Interviewer: What is the target?

Designer: An HdeA/HdeB family protein from an unclassified Hyphomicrobiales bacterium, possibly just one domain of it.

Interviewer: Here is the target sequence: MRPAMLIATIGALSFAPISATRAADCDTLLHLHGYLTVATVRCGFTEAPNIIDAASTCRSQVGKAWATKTATDGIRFAQGEMVAKGGISPWCSFVRGQYPSLVSGKAR

And the starting design, a 74-residue minibinder: MKKKELVKKLKKAVKRKLKEGGSENKDQLSALLFIVEAFLEGKLKDDKEFFRYVDFFVDDDDEELKEIIKELKK

Predicted starting complex, target first:
Amino acid sequence: MRPAMLIATIGALSFAPISATRAADCDTLLHLHGYLTVATVRCGFTEAPNIIDAASTCRSQVGKAWATKTATDGIRFAQGEMVAKGGISPWCSFVRGQYPSLVSGKAR
Amino acid sequence: MKKKELVKKLKKAVKRKLKEGGSENKDQLSALLFIVEAFLEGKLKDDKEFFRYVDFFVDDDDEELKEIIKELKK
């Protein structure tokens, strides 16, 4: 972590204070949405509608280009994690165990 | 044109843009290709799920892809 994080409280430059507090959540949500897109495609799960809706809201807040890039990073991360876990079947089991409230439906 | 042929047309357009386009849209086009291929392979639940993902990832400024998607929604 950079030392500059300790002085981030100088946010008197009001341009992004609200955005900053929920923007970290938006980056995470957008990345998660991309990750769960892979779970939908590879495992046959259904992504929780509240995640889809939150990602869409984040997309309108941060802009389509950033949102799409961030979600695509999530796709790439999930694909790499799948390889590391030993393939689709073990990865789908991992995802179900890790995110039981964010995906539903039967594995395919 | 039938729906399946329109989805294949969409796939071809995305693959062409990915192969011959610059690097600026590669991530977005790769994600879109992933979704289109998944639909053709029957890995998405229904058309609603497909359009939700496609609409999320498609470049708003890509008139060619937007027109194919518009036709698909009819």

Where do they meet?

Designer: On a mostly helical surface of the target, where nonpolar L30, V38, V41, A71 and I75 mix with polar H33, T37 and T40 and charged R42, E47, R59, K64 and R76. The binder presents its second and third helices and nearby loops. Every structure and outcome here is a model's prediction, plausible but untested by experiment.

Interviewer: The first mutant combines A31G and F34Y in the binder's second helix. A31 grazes target T72 and I75, while F34 rests against V38 and V41. What happens?

Designer: A predicted gain, and this becomes the incumbent. G31 stays at the fringe, while Y34 keeps the valines and adds target T37 and I75. Broader ring contact may help, but the two mutations share the credit.

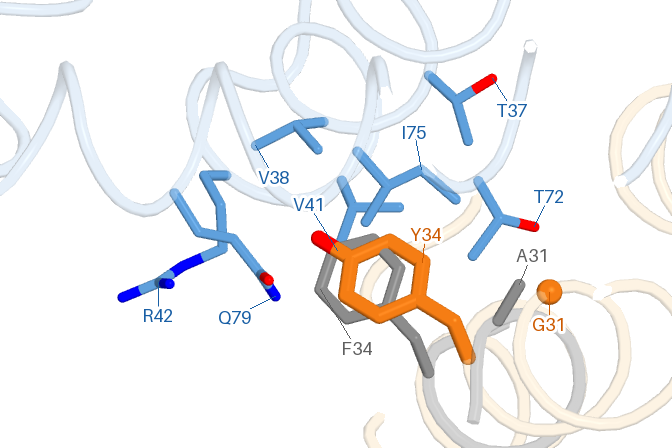
F34Y and A31G near target T37, V38, V41 and I75, with old side chains gray, new ones orange and target residues blue. Here and below, any dashes link polar atoms that lie close in one sampled model; a bond that most other predictions lack is treated as absent in the text.

Interviewer: What about Y53F, in the third helix? The tyrosine lies against target H33, T37 and T40, and hydrogen-bonds to T40 and E47.

Designer: The modelled interaction gets much weaker. Phenylalanine keeps the packing but has no hydroxyl, so the vanished hydrogen bonds are the likely cause.

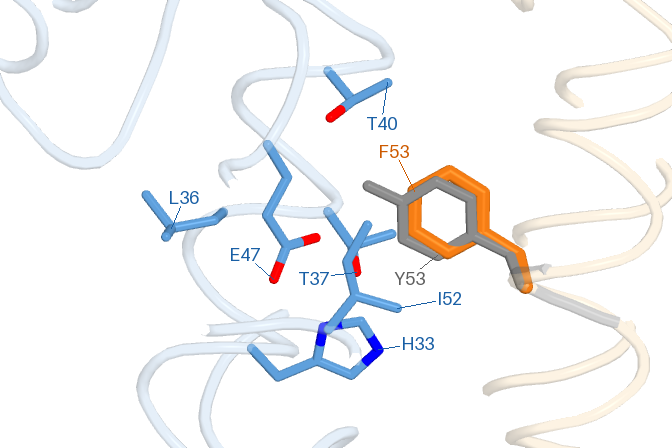
Y53F with target H33, T37, T40 and E47.

Interviewer: Now Q28I with I35T. In the second helix, Q28 contacts target T68 and I35 just brushes T37.

Designer: That brings a large predicted loss, and the binder can no longer be placed with confidence. A branched side chain might crowd position 28, or threonine might unsettle the helix; this pair cannot tell us which.

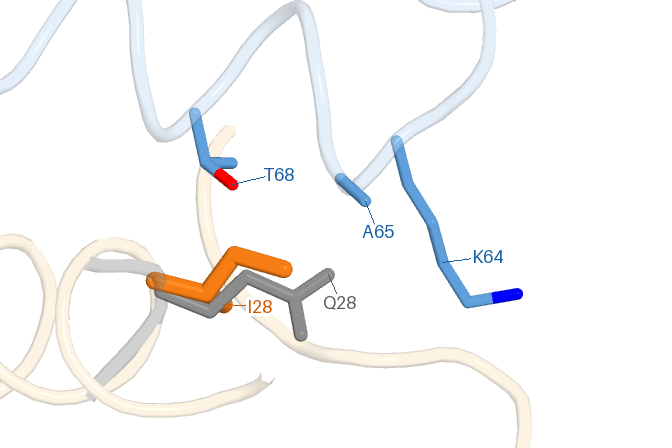
Q28I, laid onto the incumbent's pose, near target K64, A65 and T68.

Interviewer: And S30T, where the second helix's serine hardly reaches target T72?

Designer: The prediction is essentially unchanged. Threonine's extra methyl lets it settle against T72, but that small contact seems to add little, so serine stays.

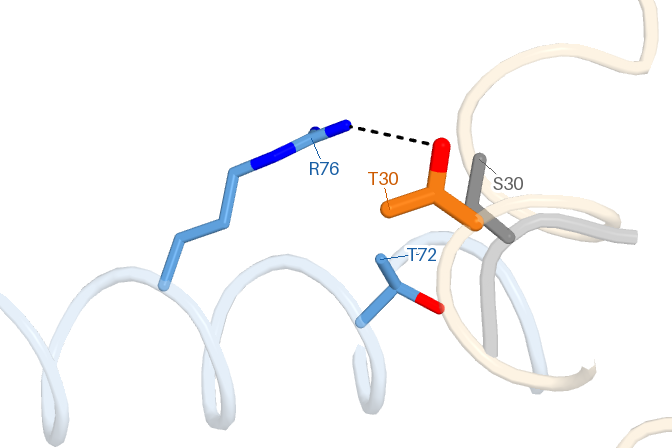
S30T beside target T72 and R76.

Interviewer: K43E reverses a charge in a binder loop. The lysine touches target V41, makes a backbone hydrogen bond with R108 and sits near the like-charged R42.

Designer: There is no real predicted change. Glutamate keeps the V41 and backbone contacts and forms a salt bridge with R108. Water may compete with such a charge pair, leaving little benefit. K43 remains.

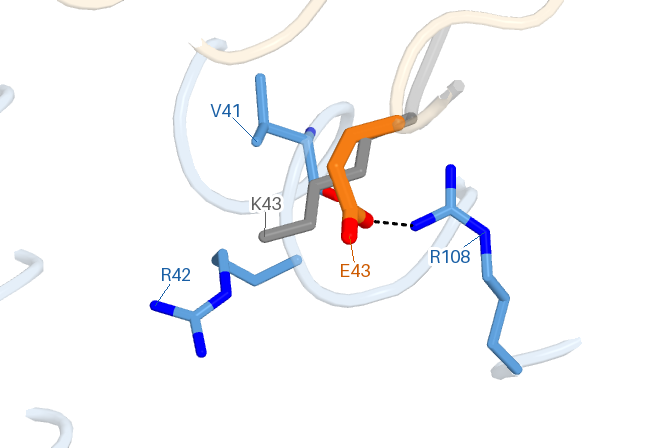
K43E with target V41, R42 and R108.

Interviewer: Take F56A with D59L. F56, on the third helix, nestles among target L30, H33, A55, R59, A67, T68 and A71. D59, in the following loop, forms a salt bridge with target K64.

Designer: The predicted loss is severe, and no trustworthy pose emerges. Alanine would leave that largely nonpolar pocket empty, and leucine cannot pair with lysine. Either could contribute.

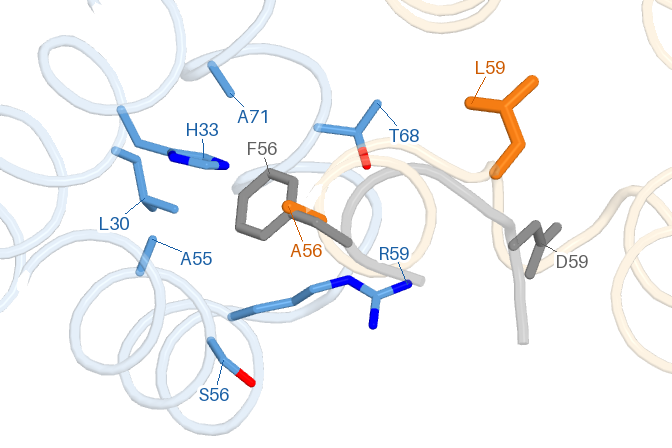
F56A and D59L with target L30, H33, A55, R59 and A71.

Interviewer: What if that same pocket gets a larger ring, with F56W?

Designer: The modelled interaction holds about level. Tryptophan keeps the same neighbours and adds a hydrogen bond to target S56. The pocket apparently accepts either ring, and the incumbent keeps phenylalanine.

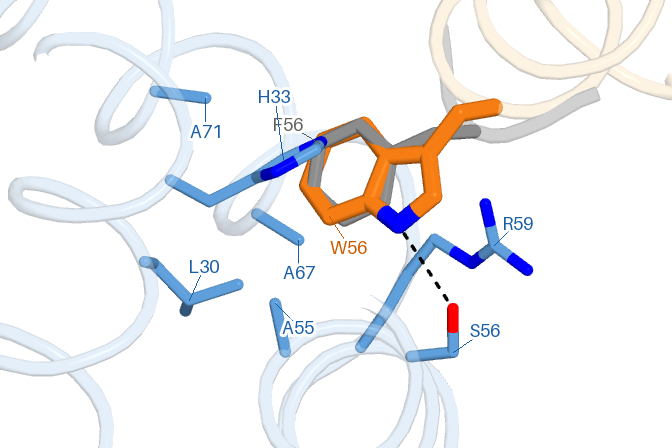
F56W among target L30, H33, S56, R59 and A71.

Interviewer: D60E lengthens an acid in the binder's loop, one that already pairs with target R59.

Designer: Here the modelled interaction gets stronger, and E60 joins the incumbent. Glutamate makes the same salt bridge, while binder D59 loses its bridge to target K64. Longer reach might ease the geometry, but the contacts don't explain the gain.

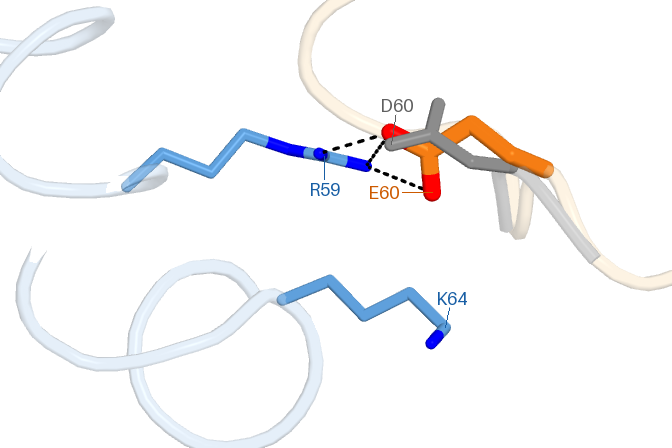
D60E near target R59 and K64.

Interviewer: How does Q28G fare? It removes the side chain leaning on target T68.

Designer: It gives a predicted gain and is carried forward. Glycine only skims target T68 and T72, while binder D61 now contacts target K64. Less bulk may let the helix seat better, which would also fit the earlier mutant containing isoleucine here.

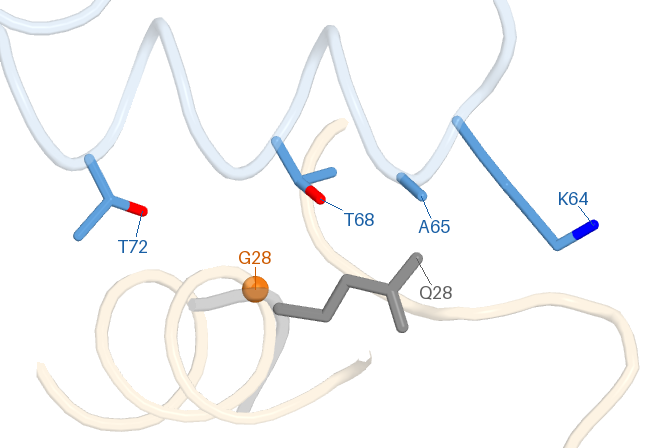
Q28G near target K64, T68 and T72.

Interviewer: Consider D27E with R52Y. D27, on the second helix, touches target K69 and T72, with a backbone hydrogen bond to T72 and a salt bridge to R76. R52, on the third, lies against target I52.

Designer: Together they leave the prediction about where it was, and neither is kept. E27 loses the salt bridge and approaches the target's acidic D73, while Y52 still meets I52. Both may be neutral, or their effects may cancel.

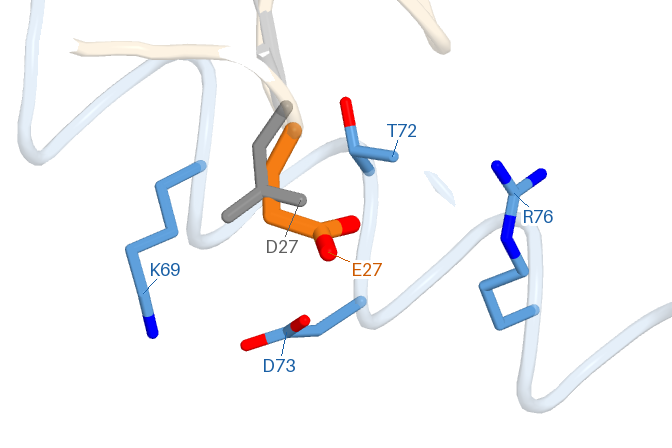
D27E with target K69, T72, D73 and R76.

Interviewer: F57L swaps a ring for an aliphatic side chain. This third-helix phenylalanine covers target T68, A71 and I75.

Designer: A large predicted loss follows. Leucine drops A71 and I75 and only grazes T68 and T72. It is hydrophobic too, but probably lacks the ring's reach and flat surface.

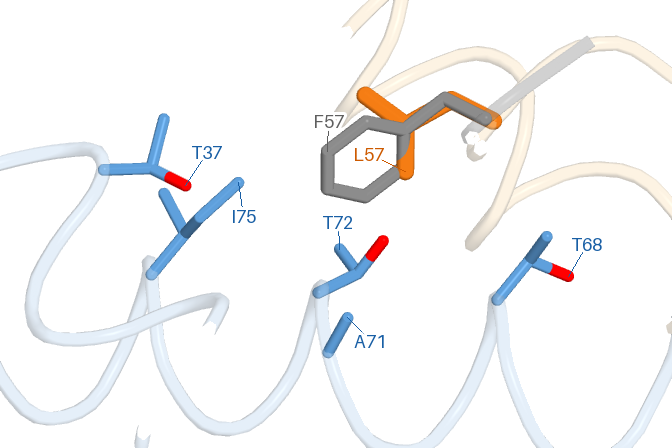
F57L near target T68, A71, T72 and I75.

Interviewer: And Y34D, replacing the ring that spans target T37, V38, V41 and I75?

Designer: The modelled interaction weakens sharply. Aspartate stays by V41 and forms a salt bridge with target R42, but abandons the rest of the patch. The charge pair evidently cannot make up for the uncovered nonpolar surface.

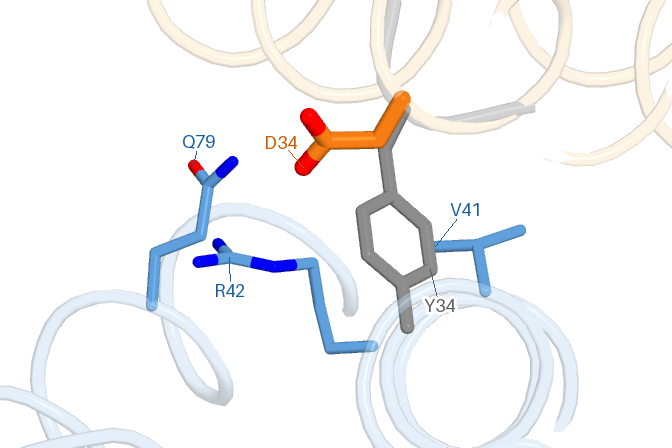
Y34D, with the old binder laid onto the new pose, near target V41, R42 and Q79.

Interviewer: Suppose F56L and F57Y come together, changing both the ring in the target's L30 pocket and the ring over A71 and I75.

Designer: Predicted binding falls steeply. L56 loses target L30, A67 and A71. Y57 keeps A71 and I75 and hydrogen-bonds to T37, while binder E60 and D61 lose their salt bridges. An underfilled pocket would fit the other position 56 mutants, though tyrosine may share the blame.

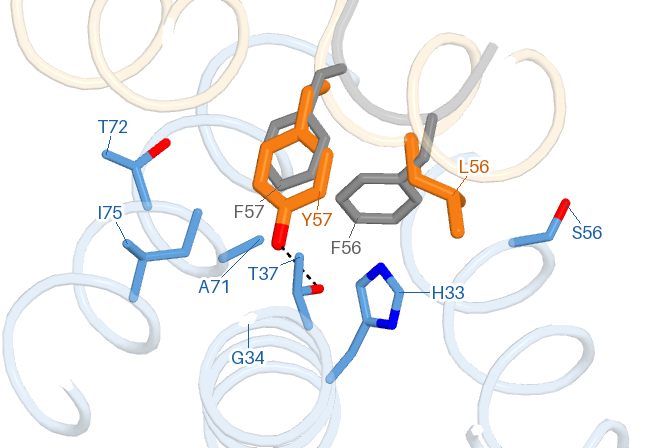
F56L and F57Y with target H33, T37, S56, A71 and I75.

Interviewer: K45G alters a binder loop whose lysine hydrogen-bonds to the backbone of target G44 and F45 and rests on T46.

Designer: That is a predicted loss. Glycine gives up those contacts and merely brushes target R108. Lysine's amino group suits backbone carbonyls, so it probably helps fasten this edge.

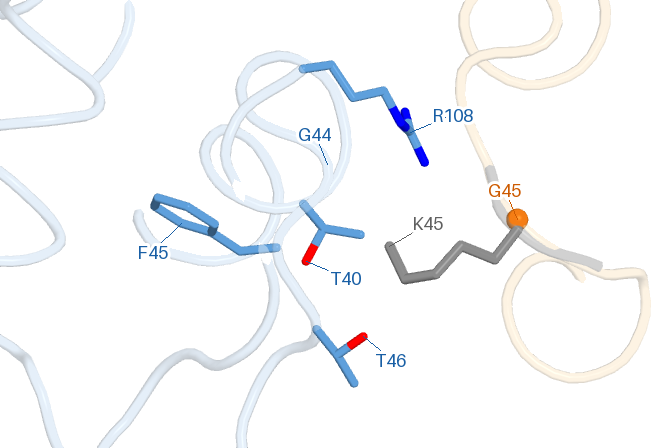
K45G near target G44, F45, T46 and R108.

Interviewer: What does D55S do? This third-helix aspartate is only just in reach of target R59.

Designer: The modelled interaction scarcely moves. Serine is equally peripheral, suggesting the charge does little here. D55 stays.

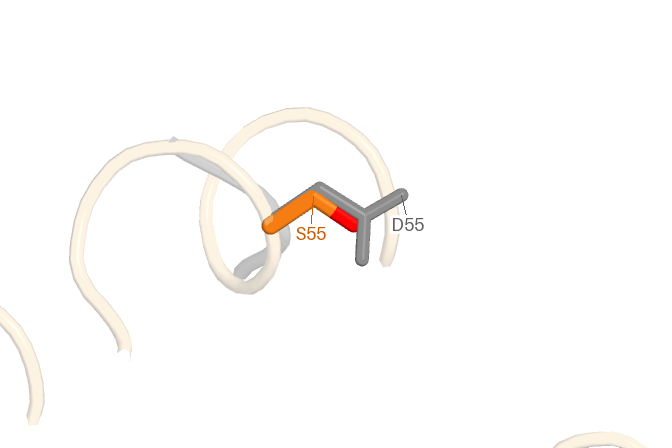
D55S, with no target residue close enough to draw.

Interviewer: Y53N puts a small polar side chain in place of the tyrosine that contacts target H33, T37, T40 and E47.

Designer: The result is a heavy predicted loss. Asparagine hydrogen-bonds to H33 but loses the ring's packing and the bonds to T40 and E47. Taken with Y53F, this suggests the site needs a hydroxyl held at tyrosine's full reach.

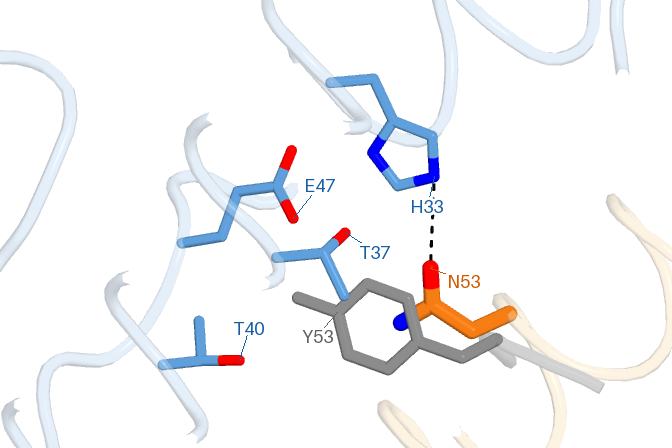
Y53N with target H33, T37, T40 and E47.

Interviewer: How about D59I? In the incumbent, that loop aspartate sits against target K64.

Designer: The modelled interaction gets weaker. Isoleucine leaves K64 and hardly meets T68, and binder E60 switches its salt bridge from target R59 to K64. This basic patch may prefer an acid, consistent with the mutant containing D59L.

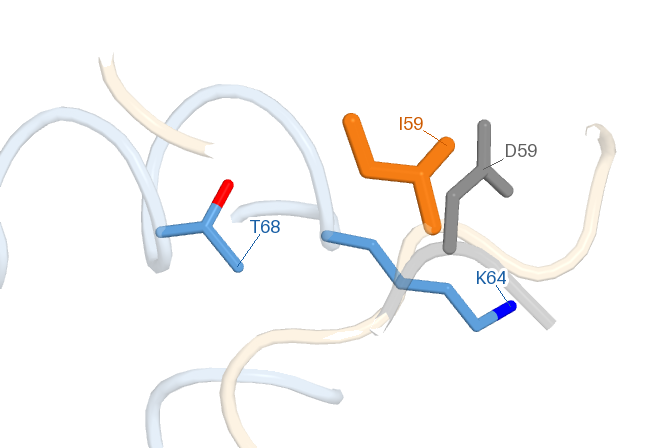
D59I near target K64 and T68.

Interviewer: D27G removes the side chain that touches target K69 and T72 and pairs with R76.

Designer: It comes out roughly even in the prediction, so D27 stays. Glycine keeps the backbone hydrogen bond to T72, and binder G28 and G31 gain backbone bonds to target T68 and T72. These may offset the lost salt bridge.

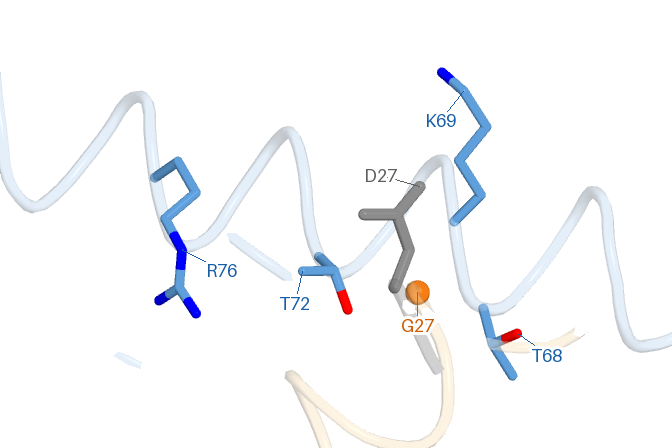
D27G with target T68, K69, T72 and R76.

Interviewer: And G31P, where the glycine lightly touches target T72 and I75?

Designer: The model gives a large loss. Proline presses against T72, while binder Y34 loses target T37 and I75. Lacking a backbone NH, proline probably distorts the helix and displaces that ring.

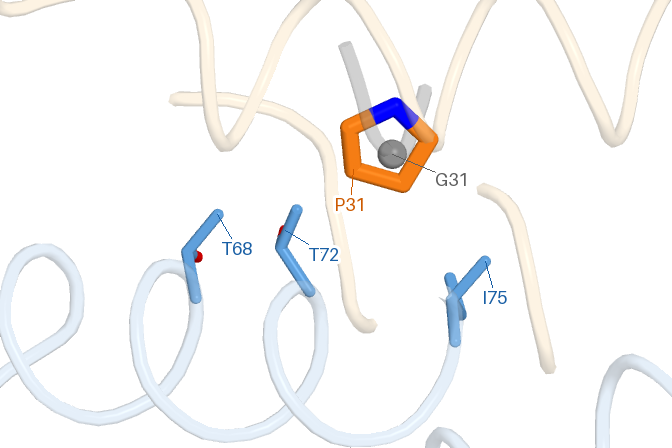
G31P near target T68, T72 and I75.

Interviewer: Which design is best overall?

Designer: The incumbent carrying Q28G, A31G, F34Y and D60E. Its modelled interaction is much stronger than the starting design's, and the interface is confidently predicted.

Its sequence is: MKKKELVKKLKKAVKRKLKEGGSENKDGLSGLLYIVEAFLEGKLKDDKEFFRYVDFFVDEDDEELKEIIKELKK

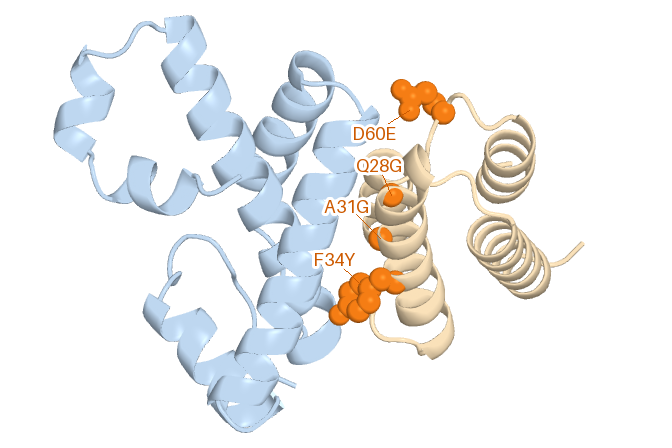
The final complex, with the target pale blue, the binder pale orange and side chains that differ from the start as orange spheres.

Interviewer: So what does this target want from a binder?

Designer: The predictions favor an aromatic core. Binder position 34 suits a ring over target V38, V41 and I75. Position 53 needs tyrosine, with its hydroxyl reaching T40 and E47. Position 56 takes phenylalanine or tryptophan in the pocket by L30 and A71, and 57 suits phenylalanine against A71 and I75.

Around that core, they favor glycine at 28, a small residue at 31, lysine at 45 against the target's loop, and aspartate at 59 and glutamate at 60 facing target K64 and R59. Binder positions 27, 30, 43 and 55 tolerate the changes tried. The things to avoid are shrinking the rings, removing the Y53 hydroxyl, putting a hydrophobic residue at 59 or proline at 31, and trading nonpolar coverage for a salt bridge.